The binder covers a groove-like stretch of a SnoaL-like protein from Pseudomonadota. One side is helical: D60, L61, W64, R67 and A68 lie on one helix, D146 and W149 on another. Beside them are strands that offer I45, Q54, L56, W109, I111 and M133, and a loop running through F47, V50, K51 and P52. The surface is largely greasy and aromatic, with charges of both signs at its margins.

The target chain reads: MPNQDTLEQISDRQHIADLLYRSLRCTDEKHIDELQNCYTEELVIDFGEVKPPQQLAAKDLAAWARRAYALVKTQHMMFNVEITLDGDHASSLSCGHALHQRTDTGDFWHIYPRYEFGYSRTENGWRISRIKMTPVFEEGNPALLDEAWAATPTGSDTQ

The binder is a minibinder of 64 residues, with three helices and a short C-terminal tail. Helix 1 sets F16 and F20 near Q54 and K51. Helix 2 brings R30 and K31 to D146. Helix 3 lays F53, F54, L57 and F58 along the target's helices, and the tail carries L61 and F63 towards the strands.

The starting binder reads: MEEEADEEAIESIEEFIKEFFKDNPRKVERKLKILRKIRENAGDSEELKEELFFLYLFIILSFL

A model of the two together, with the target as the first chain:
């Protein structure tokens, strides 16, 4: 027999997977308002034992993505996704491909980390509440995002 | 009062950069260079605060 998940557990796994993939598409397509709605109002960026965790508002993460990726095309892909349910909480493990390319120069930076996401059930459904990224492989220019930020015009954007 | 708060905010993020990237001097140097540009280019205290906050987000959200 396959696993013995209840109907509710099967539904939760499908909703969580859709949520994860939607957050990646919204990031890459720069649908910032929809991206913000993929998260709990506040979320945790988790660095494991390497650095202290950081908490931030989903609106600030969305605003960051809009600005950080203004000159950068991205493609995020997740593979080998394993979901663990725990009542009103869940987590997923996966490996990822995150591709970055400067739209103006063609320079690139690609990372291939392991991801762990945390999820919380809210009155409006499941939302991402924690992101942990562990670097594994990387290629290209690790300063790409810093350089893209420096190249972004600031005069008109500051007012 | 705003000038003192501005300097405290700059010092706070400088310390955060050094501790966060303590094992990677090149990353520290790159982020401090950005911090100096923010300090030089911000037109007022509100703009400075916004740019420092964005730098903080950039540190925790980019490649980590």
């Amino acid at each position: 027999m396959p696993n013995q998940d209840t109907l509710e557990q099967i539904s939760d796994r499908q909703h969580i997977a859709d949520l994860l993939y939607r957050s990646l598409r919204c990031t890459d397509e720069k649908h910032i308002d929809e991206l913000q709605n993929c998260y709990t109002e506040e979320l945790v960026i988790d660095f494991g034992e390497v650095k202290p965790p950081q908490q931030l508002a989903a609106k600030d993460l969305a605003a960051w993505a809009r600005r950080a990726y203004a000159l950068v095309k991205t493609q995020h892909m997740m593979f080998n996704v394993e979901i663990t349910l725990d009542g009103d909480h869940a987590s997923s493990l996966s490996c990822g491909h995150a591709l970055h390319q400067r739209t103006d120069t063609g320079d690139f930076w690609h990372i291939y980390p392991r991801y762990e996401f945390g999820y919380s059930r809210t009155e409006n459904g499941w939302r991402i509440s924690r992101i942990k990224m562990t670097p594994v492989f990387e290629e290209g220019n690790p300063a790409l995002l810093d350089e893209a930020w420096a190249a972004t015009p600031t005069g008109s954007d500051t007012q | 009062m705003e000038e003192e708060a501005d300097e405290e905010a700059i010092e706070s993020i400088e310390e955060f950069i050094k501790e966060f990237f303590k094992d990677n001097p090149r990353k520290v140097e790159r982020k401090l260079k950005i911090l100096r540009k923010i300090r030089e280019n911000a037109g007022d205290s509100e703009e400075l605060k916004e740019e420092l906050f964005f730098l903080y987000l950039f540190i925790i959200l980019s490649f980590l």

Structures and outcomes alike are computed here, and no assay has tested any of them. Each mutant is compared with the baseline, meaning the best design so far.

## L64A

What happens when the last residue of the tail, L64, becomes alanine? In the baseline its side chain only grazes the target's M133.

Prediction: The mutant ranks far lower, so L64 stays. A64 makes light contact with Y69, H76 and M133, but the whole binder shifts. R30 loses its salt bridge with D146 and I34 leaves W149, while F16 reaches K51. Alanine offers less nonpolar surface than leucine, which may weaken the tail's hold, though the local contacts alone don't explain so large a drop.

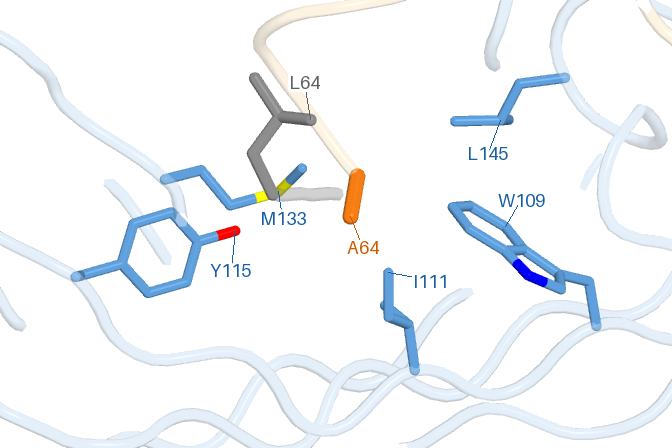
Close-up of L64A, with the old binder laid onto the new pose: the old side chain is gray, the new one orange, and the target's W109, I111, Y115, M133 and L145 are blue. Here and below, any dashes link polar atoms that lie close in one sampled model; the text counts only contacts that most of the models share.

## F54Y and L55A

Can neighbors on helix 3 change together, F54 to tyrosine and L55 to alanine? F54 lies against the target's W64, R67, A68 and W149, and L55 also rests on W149.

Prediction: The pair is strongly disfavored by the calculation, and neither edit is kept. Y54 holds no steady contact with the target, A55 just brushes W149, and the binder moves, again parting R30 from D146. A likely reason is lost nonpolar contact around W149, but the edits come together, so their shares can't be told apart.

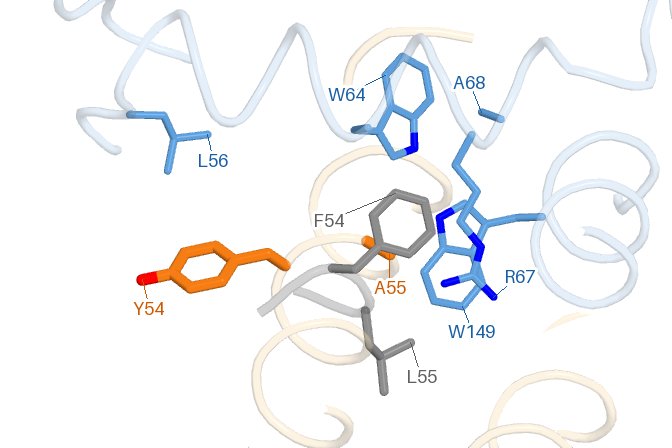
Close-up of F54Y and L55A beside the target's L56, W64, R67, A68 and W149.

## R30M and E51Y

Do the charged residues matter at the edges? This mutant turns R30 on helix 2 into methionine and E51 on helix 3 into tyrosine. R30 rests on the target's A143 and forms a salt bridge with D146; E51 forms one with R67.

Prediction: The mutant falls far behind, and the baseline keeps both charges. M30 still sits against A143 but has no charge to offer D146. Y51 touches W149 lightly and no longer pairs with R67. The loss of both salt bridges is a plausible cause, though nothing here shows which matters more.

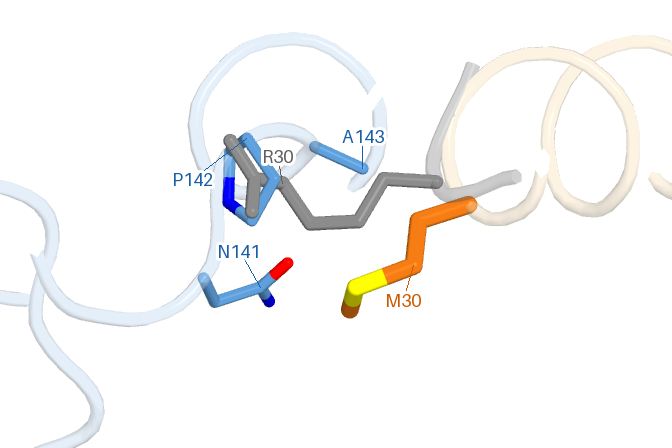
Close-up of R30M, with the old binder laid onto the new pose, near the target's N141, P142 and A143.

## I60V

How much can one carbon count? I60, near the end of helix 3, lies against the target's Q54, and this edit trims it to valine.

Prediction: The edit is predicted to impair binding by a large margin, and I60 remains. V60 contacts I45 instead of Q54, the binder shifts, and the salt bridge between R30 and D146 disappears. Valine's shorter side chain may fill this spot less well, but the size of the loss is surprising for so small a change, and the contacts only partly account for it.

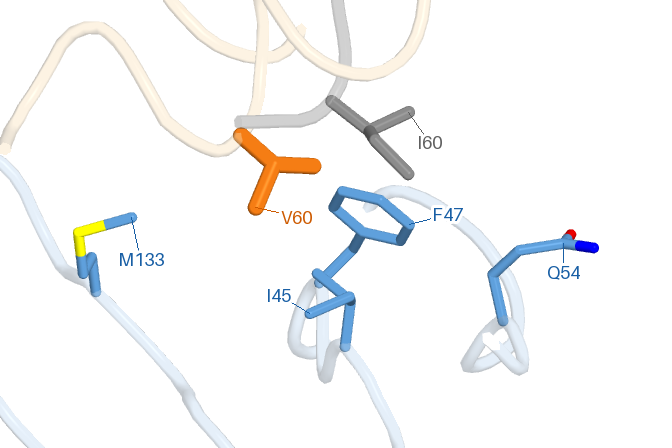
Close-up of I60V with the target's I45, F47, Q54 and M133.

## F21L

What of a residue that does little at the interface? F21 on helix 1 has no steady contact with the target, and the edit makes it leucine.

Prediction: The mutant comes out plainly ahead and becomes the new baseline, so L21 is carried forward. L21 itself only skims K51. Around it, F20 now also reaches P52 and Q54, and D23 gains a salt bridge with K51, while F54 loses A68. The smaller side chain may let its neighbors settle closer to the loop, an inference the contacts allow but don't prove.

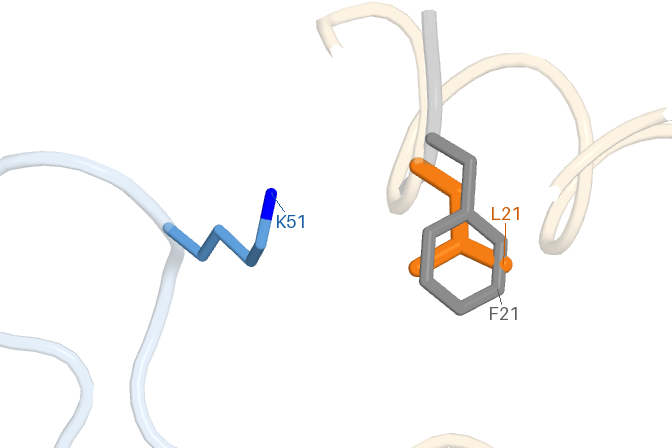
Close-up of F21L near the target's K51.

## F20L and D23E

Can the residues facing the K51 loop be swapped for close relatives? F20 becomes leucine and D23 becomes glutamate. F20 covers the target's F47, K51, P52 and Q54, and its backbone hydrogen-bonds to K51; D23 forms a salt bridge with K51.

Prediction: This pair ranks lower, and the baseline stands. L20 keeps F47, K51 and the backbone hydrogen bond but gives up P52 and Q54. E23 has the same charge as aspartate, yet it only brushes K51. Leucine's smaller, non-aromatic side chain probably covers less of the loop, although the edit at D23 may share the blame.

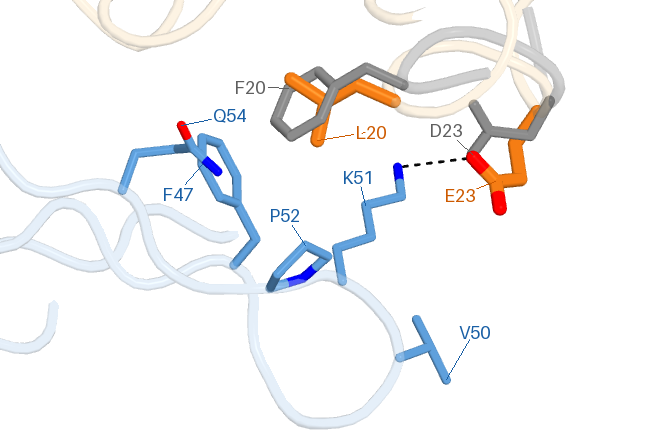
Close-up of F20L and D23E around the target's F47, V50, K51, P52 and Q54.

## F54D and L57E

Would acids suit the middle of helix 3? F54 becomes aspartate and L57 becomes glutamate. F54 contacts the target's W64, R67 and W149, while L57 lies on D60 and W64.

Prediction: The calculation strongly disfavors the mutant, and both edits are dropped. D54 does gain a salt bridge with R67 and still meets W149, but W64 is lost. E57 sits close to D60, which carries the same negative charge. That repulsion, together with less greasy cover on W64, is a reasonable explanation for the pair, not for either edit alone.

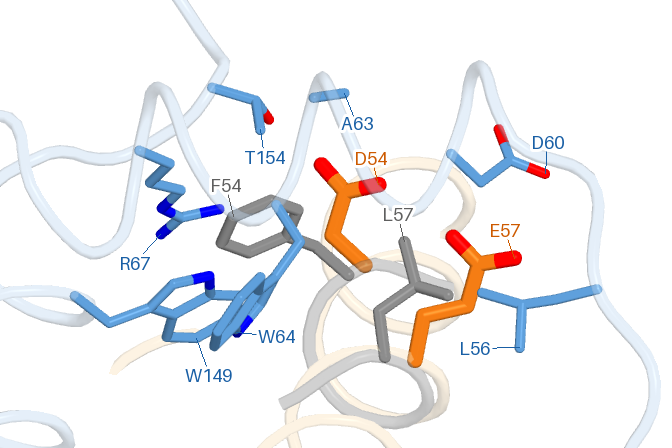
Close-up of F54D and L57E with the target's L56, D60, A63, W64, R67, W149 and T154.

## L61V

Does the tail need a leucine at position 61? L61 nestles among the target's I45, L56, L61 and W64, and the edit shortens it to valine.

Prediction: The edit is predicted to diminish binding, and the binder's L61 is kept. V61 still meets the target's L61 and W64 but no longer reaches I45 or L56. Here the contacts and the outcome agree: a shorter nonpolar side chain likely fills less of this greasy pocket.

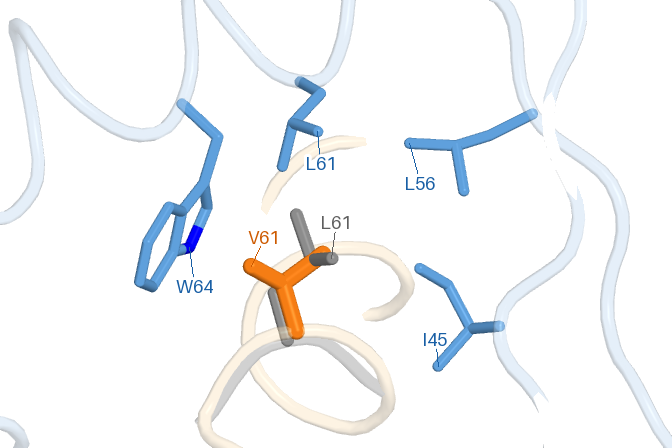
Close-up of L61V beside the target's I45, L56, L61 and W64.

## F20E and S62M

What if the aromatic residue at the loop becomes an acid while the tail gains a greasy side chain? F20, which covers F47, K51, P52 and Q54, becomes glutamate. S62, which lightly touches W64 and L145, becomes methionine.

Prediction: The mutant lands far behind, and the baseline is unchanged. The model finds no placement it trusts, so there are no new contacts to interpret. A charged side chain is a poor substitute for phenylalanine against F47 and P52, which may be the reason, but S62M isn't tested separately.

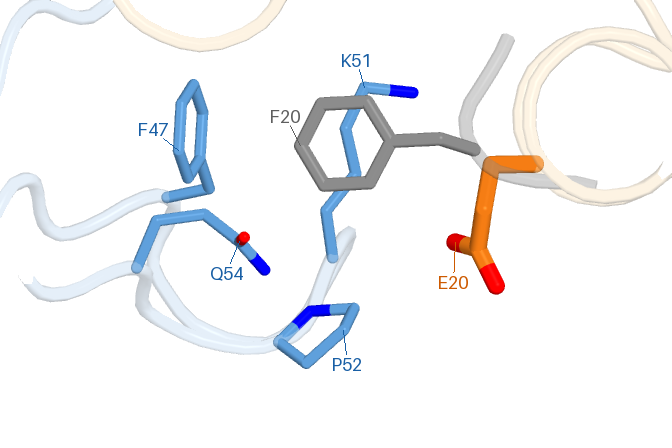
Close-up of F20E, with the variant laid onto the earlier design's pose, near the target's F47, K51, P52 and Q54.

## F16H and F53V

Can other phenylalanines be replaced? F16 on helix 1, which rests on the target's Q54, becomes histidine, and F53 on helix 3, which rests on D60, becomes valine.

Prediction: The pair is predicted to impair binding severely, and both phenylalanines stay. Once more the model can't place the binder with confidence. Both edits reduce nonpolar bulk, which could loosen the interface, but which of them does the harm remains open.

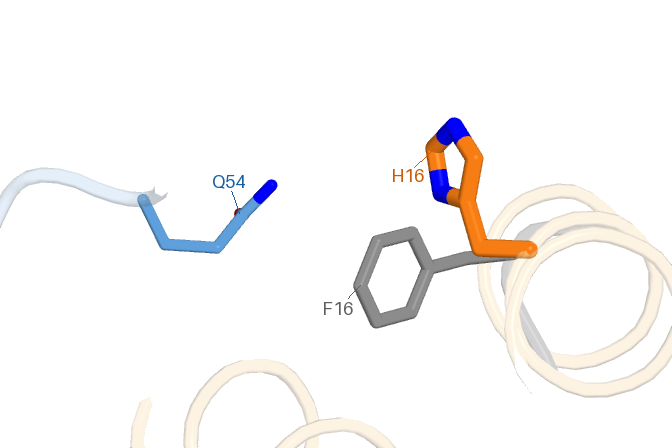
Close-up of F16H, with the variant laid onto the earlier design's pose, beside the target's Q54.

## F20Y

Would tyrosine, which keeps the ring and adds a hydroxyl, serve at position 20? The F20 it replaces contacts F47, K51, P52 and Q54 and hydrogen-bonds to K51 through its backbone.

Prediction: The mutant ranks far lower, and F20 holds its place. Y20 sits against V50 instead, and the binder shifts. F16 and I60 both leave Q54, and D23 loses its salt bridge with K51. The added polar group probably fits poorly where phenylalanine was, and this time no second edit clouds the result.

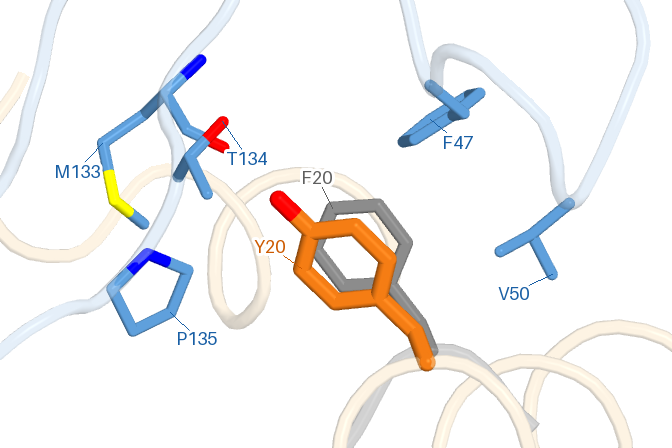
Close-up of F20Y, with the old binder laid onto the new pose, and the target's F47, V50, M133, T134 and P135.

## F20Y and F63M

Does a change in the tail alter the picture for tyrosine at 20? F20Y returns, now with F63M. F20 has the loop contacts just described, and F63 lies against the target's W109 and M133.

Prediction: The mutant again comes out far behind, and neither edit is adopted. No trustworthy placement emerges. Since F20Y fares badly by itself, it may well be enough to explain the loss; whether F63M helps or hurts can't be read from this pair.

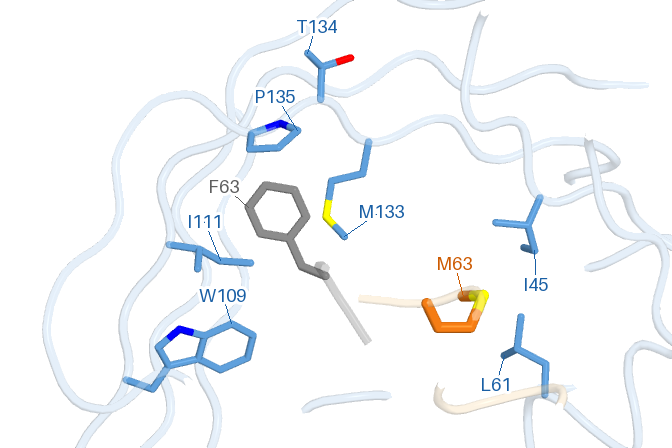
Close-up of F63M, with the variant laid onto the earlier design's pose, around the target's I45, L61, W109, I111, M133, T134 and P135.

## I60D and F63M

What does a charge do at position 60? I60, which lies on Q54, becomes aspartate, and F63, which meets W109 and M133, becomes methionine.

Prediction: Binding is predicted to suffer greatly, and the baseline remains. The model is unsure where the binder sits. Aspartate swaps a greasy side chain for a charged one near a largely nonpolar surface, a likely handicap, but F63M is present too and its effect stays unknown.

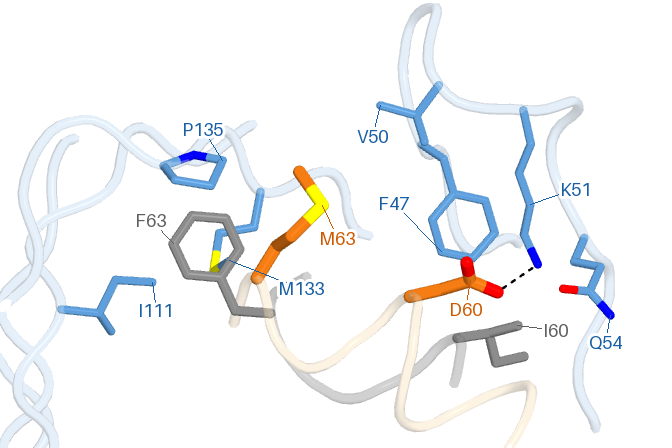
Close-up of F63M and I60D with the target's F47, V50, K51, Q54, I111, M133 and P135.

## F54M and S62D

Could position 54 take a greasy side chain without a ring? F54, in contact with W64, R67 and W149, becomes methionine. With it S62, which lightly touches W64 and L145, becomes aspartate.

Prediction: The pair is favored by the calculation, a plain gain, and both edits enter the new baseline. M54 keeps all those contacts and adds A63; D62 just grazes W109. Nearby, F58 reaches R67 and F63 reaches I45 and I131, though the binder's L61 lets go of L56. Methionine's long, flexible, nonpolar side chain may suit this helical surface, but S62D could also contribute.

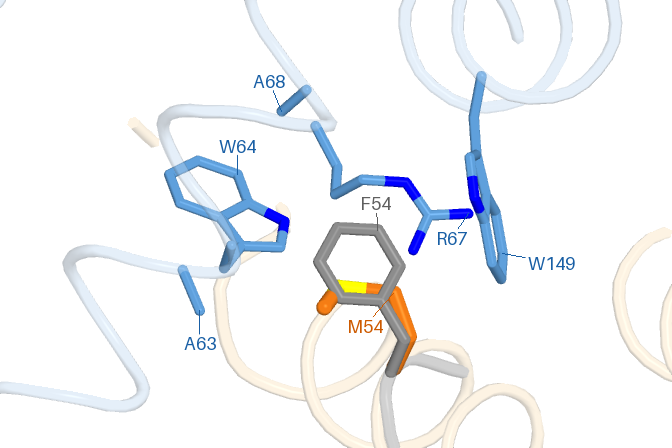
Close-up of F54M against the target's A63, W64, R67, A68 and W149.

## F58H and I60V

How does histidine do on helix 3, alongside another valine at 60? F58 spans W64, R67, A68, L145 and W149, and I60 touches Q54 and L56.

Prediction: The mutant ranks about level with the baseline, which isn't replaced. H58 hydrogen-bonds to W64 and D146 and stays on L145 and W149, but leaves R67 and A68. V60 contacts I45, F47 and Q54. New polar contacts may offset lost aromatic cover. I60V was costly in the starting design, so its effect seems to depend on the surroundings.

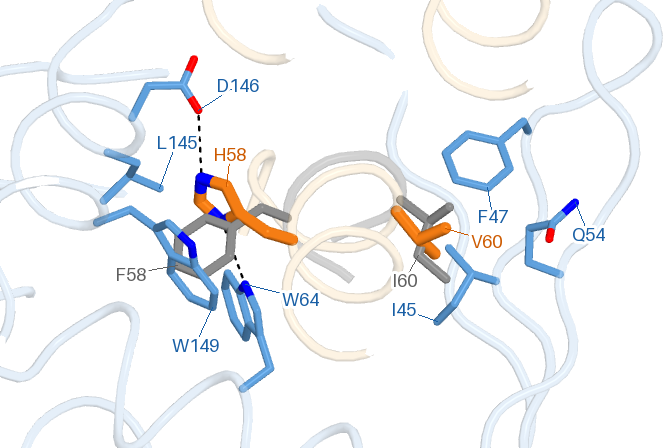
Close-up of F58H and I60V near the target's I45, F47, Q54, W64, L145, D146 and W149.

## G43V and F58H

And if F58H comes with a change far from the center? G43, in the loop before helix 3, has no steady contact and becomes valine. F58 has the same broad contacts as before.

Prediction: Again the calculation sees almost no difference, and neither edit is carried forward. V43 lightly touches Q159, while H58 repeats its hydrogen bonds to W64 and D146. F63 gains F47, but F16 loses Q54 and L55 loses W149. Gains and losses may simply balance.

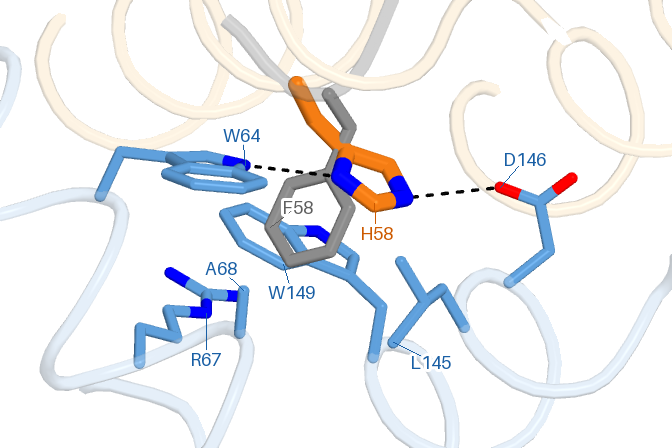
Close-up of F58H with the target's W64, R67, A68, L145, D146 and W149.

## The design that remains

The overall best is the starting binder with F21L, F54M and S62D, and it is predicted to be far better than the start.

Its sequence reads: MEEEADEEAIESIEEFIKEFLKDNPRKVERKLKILRKIRENAGDSEELKEELFMLYLFIILDFL

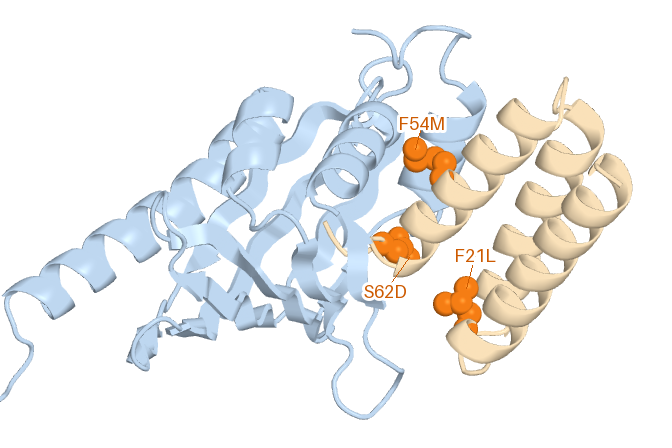
The whole final complex, target pale blue and binder pale orange, with the side chains that differ from the start as orange spheres.

## What this target wants from a binder

The predictions favor a greasy core with charges kept to its edges. At position 20, phenylalanine is the best choice tried against F47, K51, P52 and Q54: tyrosine alone fails, and leucine and glutamate fall behind in pairs. In the tail, leucine beats valine at 61 and alanine at 64, so nonpolar length seems to matter there.

Position 54 faces W64, R67 and W149 and appears to want a nonpolar side chain. Methionine is in a winning pair, while tyrosine and aspartate are in losing ones. Position 60 also looks nonpolar; isoleucine is the safer choice, since valine is costly in one setting and harmless in another. Position 58 tolerates either phenylalanine or histidine, as far as paired edits can show.

At the margins, keep R30 facing D146 and E51 facing R67, although these were only removed together. Keep F16 and F53 for the same guarded reason. Avoid placing acids on the greasy face of helix 3, above all near D60. Finally, a residue with little contact of its own can still matter, as F21L suggests.